# Fitting a nanobody to a mixed face of a DUF6894 protein

How do you cover exposed hydrophobic side chains when charged ones sit right beside them? That is the problem on this DUF6894 domain-containing protein from Phyllobacterium sp. 628, where valines and a phenylalanine share a surface with arginines and acidic residues. All structures and outcomes here are predicted, and none is measured.

Target: MPKFRFVFHEETEREEVTDIELRDHEEALAEARRAALETIIDEVLEGNDPTRWVVRVYNDTEQLIGTIFFVDLLSSAPNPPGL

Starting nanobody: EVKLVESGGGLVQPGGSLRLSCAASGSISIFLAIGWYRQTPGKQRDLVADIILGSILDYGDSVKGRFTISRDNTKNTVYLQMNSLKPEDTAVYYCYGEARGSKKYWGQGTQVTVSS

A model of the two together, with the target as the first chain:
Amino acid sequence: MPKFRFVFHEETEREEVTDIELRDHEEALAEARRAALETIIDEVLEGNDPTRWVVRVYNDTEQLIGTIFFVDLLSSAPNPPGL
Amino acid sequence: EVKLVESGGGLVQPGGSLRLSCAASGSISIFLAIGWYRQTPGKQRDLVADIILGSILDYGDSVKGRFTISRDNTKNTVYLQMNSLKPEDTAVYYCYGEARGSKKYWGQGTQVTVSS
């Protein structure tokens, strides 16, 4: 199975989750979006604002396949947040 | 619709420098990420450098330390300063932007050839 690496950019901090086995690029982006939404919920419940966070998804040849922008996920709500 | 137009490509000797420009037909503030990819024939486009949310810089490993990305919001232009060029940097360089709603924008590309 292909392996993926998710890189979370949390303003000045950077965290990686490596060796994520998923079927393809589409599933990897869907999983990254789900992880981002869960992170948003957790951070907001803790009183934090993760609006400027992003997740970058890389495949096992280090090609960037997509970026999940937390601000874009937040704008999907009925009342989009200010930017 | 905003358009991205690259310029500054050309032929240069190894060790030389080039500066690429990407002019947007509208405000570049619409882009959550804006920067440069490159492609050699038969291969996928690879990230060279981009600016994420106006402040996070990401560089491909093979160009880190040699290339510098920057932007000028008043000119709606993004620049790629390429120093210490190598034959391996020969490619078509594309300006790329990603806006809200996963909307993606590509320029037409500019050829960079590093050869003696």

Numbering runs sequentially along each chain, with no antibody scheme. Each mutant is made from, and compared with, the best design so far, which I call the template.

## The central strands and neighbouring helix

D to W at position 50, in CDR2, is predicted to engage the target far less strongly than the template. The binder's D50 forms a salt bridge with target R56, whereas the mutant has no reliable docked position. Lost charge pairing, added bulk or both could be responsible.

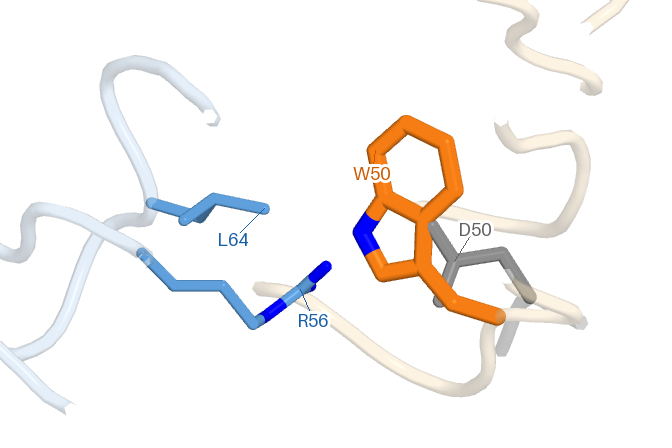
D to W at position 50 beside target R56 and L64, with the old side chain gray, the new one orange and target residues blue. Throughout, dashed lines are the polar contacts of just the one model drawn; the text follows the consensus of the predictions, so the two can differ.

L to P at position 32, in CDR1, is expected to weaken the complex greatly. The leucine rests against target F69 and V71, and with proline the binder finds no convincing placement. Proline has less reach and restricts the backbone, so it may disturb both this contact and the loop.

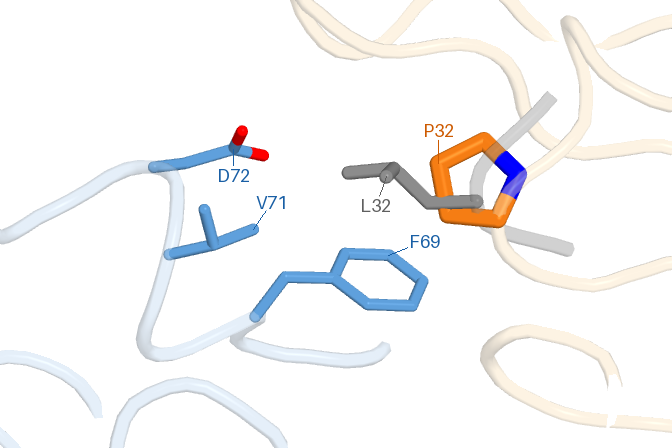
L to P at position 32, with target F69, V71 and D72.

With R to V at position 100, in CDR3, the complex is likely about as tight as the template's. The arginine touches target V71, pairs with D72 and hydrogen bonds to S75, while valine only grazes D72. Those interactions apparently add little net benefit, perhaps because water competes for them. The template keeps R100.

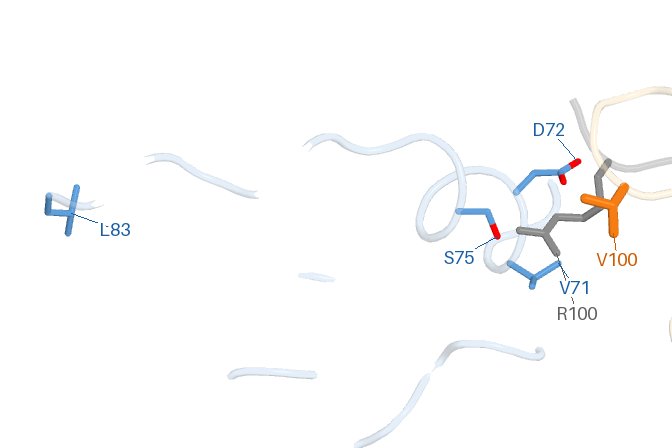
R to V at position 100, with target V71, D72 and S75.

I to D at position 52, in CDR2, gives a mutant predicted to bind less strongly. The isoleucine lies across target V54, R56 and F69, but aspartate merely brushes the first two. Even with an arginine nearby, this spot seems to call for a nonpolar group.

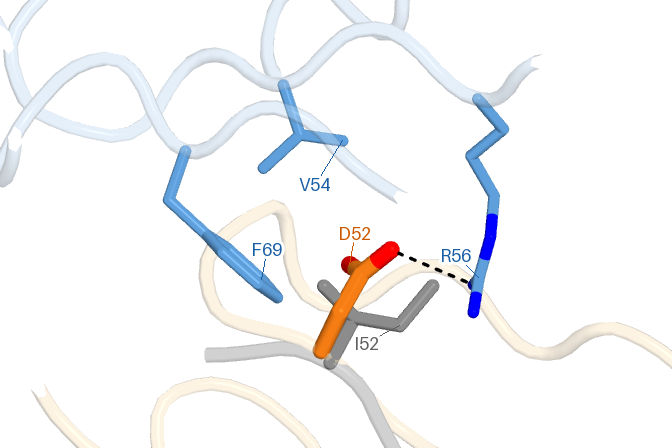
I to D at position 52, with target V54, R56 and F69.

D to S at position 50 is expected to weaken the complex sharply. Once more, the salt bridge to target R56 gives way to an uncertain pose. Serine is small, so bulk cannot explain both results here, and the missing negative charge is the likelier cause.

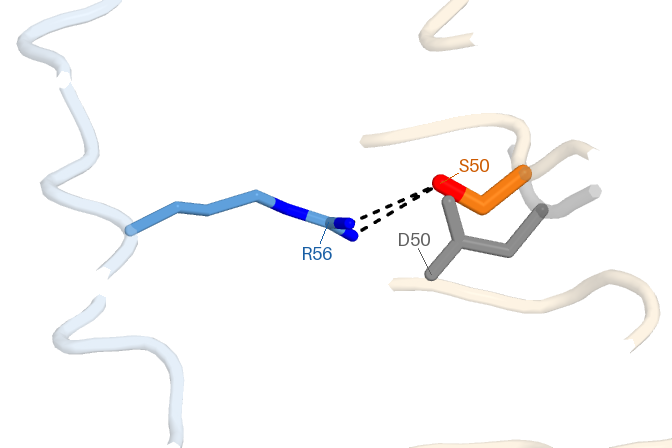
D to S at position 50, with target R56.

## The loops around target R52

With S to Y at position 55, in CDR2, the complex is likely tighter. Serine hydrogen bonds to target R52. Tyrosine lies against both E11 and R52 and hydrogen bonds to the backbone of each, so its ring and hydroxyl plausibly help it span the two target loops. Y55 joins the template.

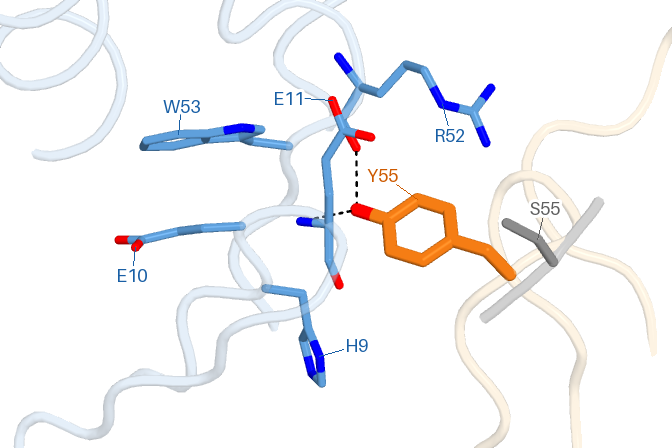
S to Y at position 55, with target H9, E11 and R52.

L to K at position 53, also in CDR2, is predicted to bind far less strongly. Lysine still touches target R52 and V54 but loses leucine's backbone hydrogen bond with R52. The binder's I52 also leaves target F69, and its Y55 loses the bond to the R52 backbone. A positive charge beside that arginine may unsettle the loop.

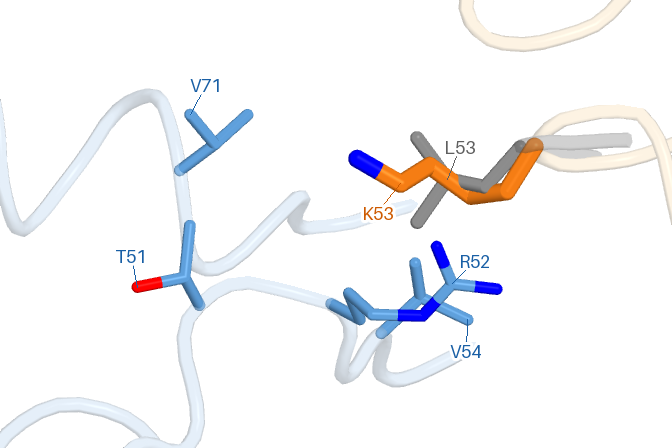
L to K at position 53, with target R52 and V54.

L to E at position 53 is expected to leave binding about unchanged. Glutamate retains the backbone bond and contact with target R52 and adds a salt bridge to it, but gives up V54. The charge pair seems to offset the lost hydrophobic contact, and the template keeps leucine.

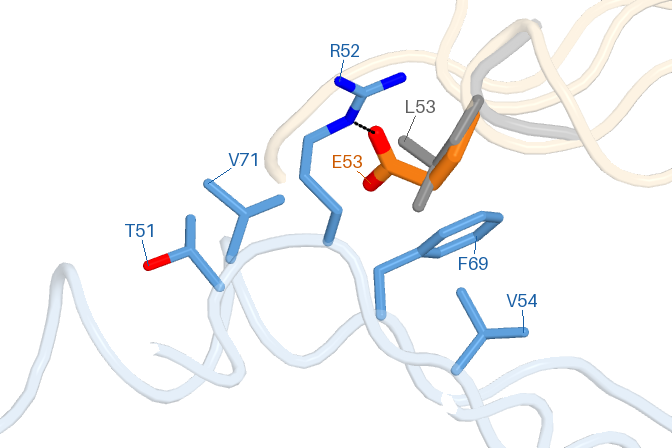
L to E at position 53, with target R52 and V54.

L to M at position 53 likely makes a tighter complex. Methionine preserves leucine's interactions with target R52 and V54 and also reaches F69, while the binder's Y55 gains a hydrogen bond to the backbone of target H9. A flexible, unbranched, uncharged chain probably follows this surface better. M53 is carried forward.

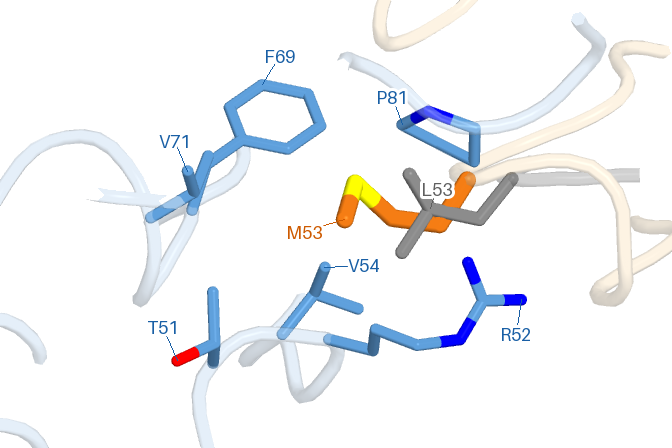
L to M at position 53, with target R52, V54 and F69.

## Around target F69 and R56

E to L at position 98, in CDR3, is predicted to engage the target much less strongly. Both side chains sit against target F69, and the binder's I56 even gains contact with target V54. The contacts do not explain this loss.

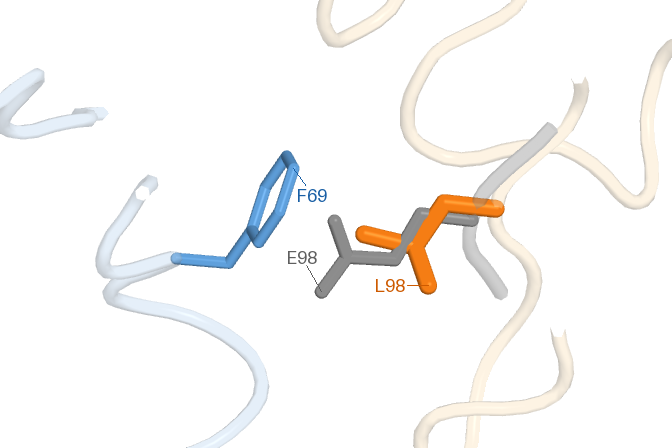
E to L at position 98, with target F69.

E to F at position 98 is also expected to weaken the complex greatly. Contact with target F69 persists, and the binder's M53 and I56 pick up target V71 and V54, respectively. However, M53 stops nestling against target R52, Y55 loses its bond to the target H9 backbone, and the binder's G101 loses its backbone bond to target D72. Taken with leucine, this suggests glutamate has a role beyond touching F69, possibly in supporting the loops.

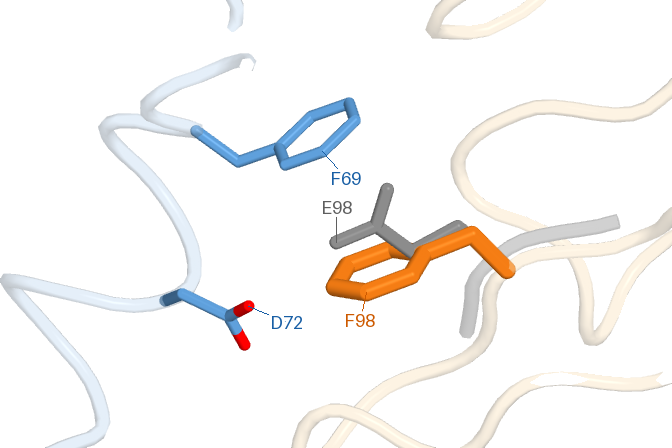
E to F at position 98, with target F69 and D72.

With D to Y at position 50, the complex is likely far looser. Tyrosine holds no lasting contact with the target in place of the R56 salt bridge. A ring with a hydroxyl appears to be no substitute for a carboxylate.

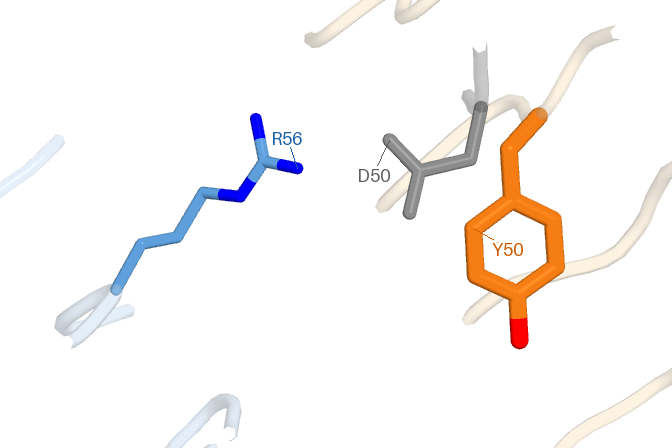
D to Y at position 50, with target R56.

L to Y at position 32 is predicted to bind about as strongly as the template. Tyrosine still covers target F69 and V71, and it also touches and hydrogen bonds to D72. Meanwhile, the binder's R100 trades its V71 contact and D72 salt bridge for target P78, and the binder's I52 loses target F69. Gains and losses seem to cancel, so L32 stays.

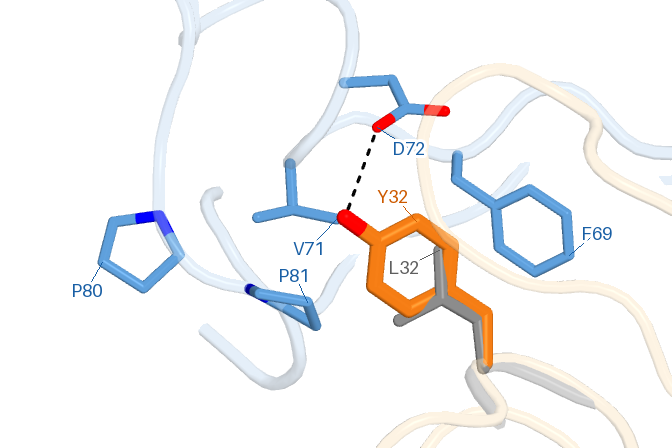
L to Y at position 32, with target F69, V71 and D72.

D to E at position 50 is expected to leave the complex essentially as strong. The salt bridge with target R56 survives, and the binder's D58 now also leans against that arginine. Among the replacements here, only the acid holds up, suggesting that charge matters more than exact length. The template retains D50.

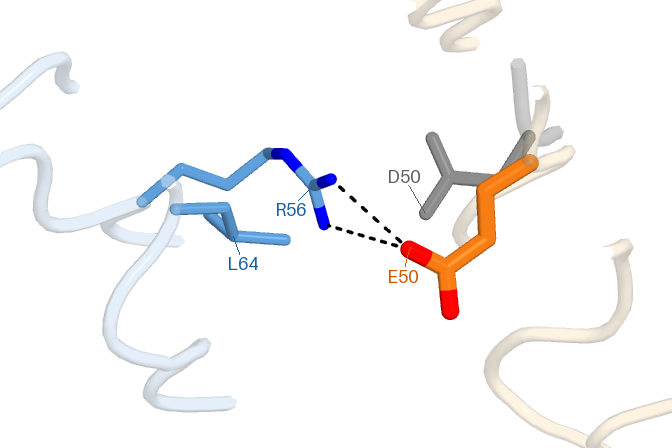
D to E at position 50, with target R56 and L64.

## CDR2 and the surface beneath it

With G to S at position 54, the complex is likely no different. The binder's glycine only skims target G82, and serine makes no consistent contact. This position seems peripheral, and glycine stays.

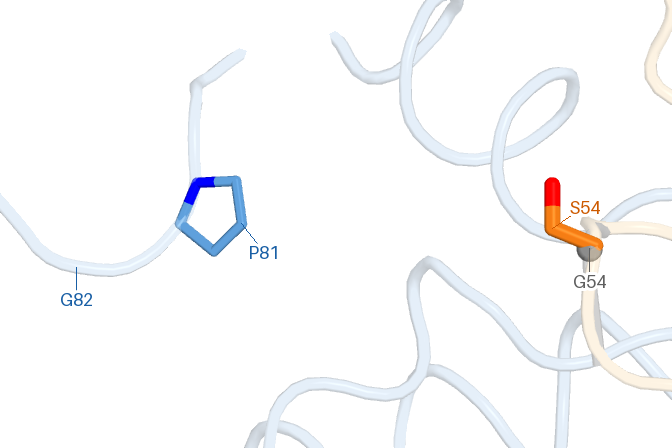
G to S at position 54, with target P81 and G82.

I to V at position 52 is predicted to engage the target more strongly. Valine keeps the contacts with target V54 and F69 but no longer touches R56, and the binder's Y55 now settles against target H9. Trimming a carbon may let the loop seat better while preserving the nonpolar character that aspartate lacks. V52 enters the template.

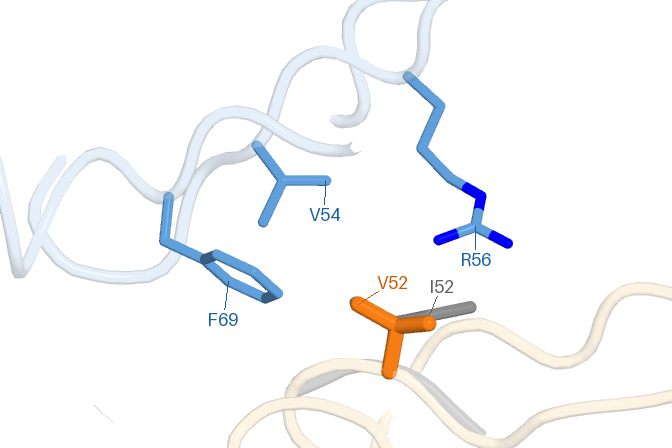
I to V at position 52, with target V54, R56 and F69.

Y to W at position 55 is expected to weaken the complex. Tryptophan still lies against target H9, E11 and R52, but of tyrosine's hydrogen bonds to their backbones, only the one to R52 remains. The binder's V52 also loses target F69. Tyrosine's advantage probably depends on its hydroxyl and shape as well as its aromatic surface.

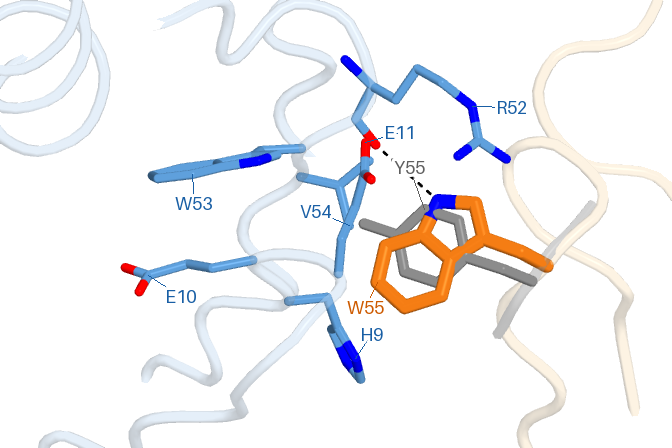
Y to W at position 55, with target H9, E11 and R52.

## What this surface wants

The best design combines S to Y at position 55, L to M at position 53 and I to V at position 52. It is predicted to bind far better than the start, with a confidently modelled interface.

Final nanobody: EVKLVESGGGLVQPGGSLRLSCAASGSISIFLAIGWYRQTPGKQRDLVADIVMGYILDYGDSVKGRFTISRDNTKNTVYLQMNSLKPEDTAVYYCYGEARGSKKYWGQGTQVTVSS

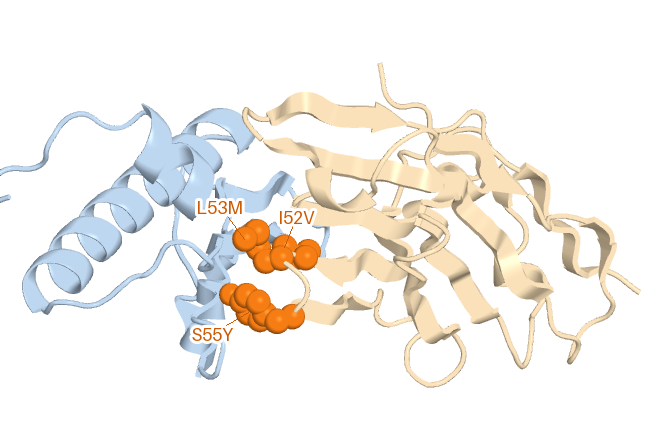
The whole final complex, with the target pale blue, the binder pale orange and side chains that differ from the start as orange spheres.

The predictions favor an acid at binder position 50, facing target R56. The binder's D58 pairs with the same arginine, and its framework Q44 and D46 hydrogen bond to target Q63, though these positions are untested. Over target V54, F69 and V71, the preference is for fitted nonpolar surface: valine at binder position 52, methionine at 53, and leucine or tyrosine at 32. Tyrosine at 55 ties together the target backbone around H9, E11 and R52, and glutamate is worth keeping at 98. Positions 54 and 100 tolerate the one replacement tried at each.

The models argue against neutral residues at binder position 50, proline at 32, aspartate at 52, lysine at 53, tryptophan at 55, and leucine or phenylalanine at 98.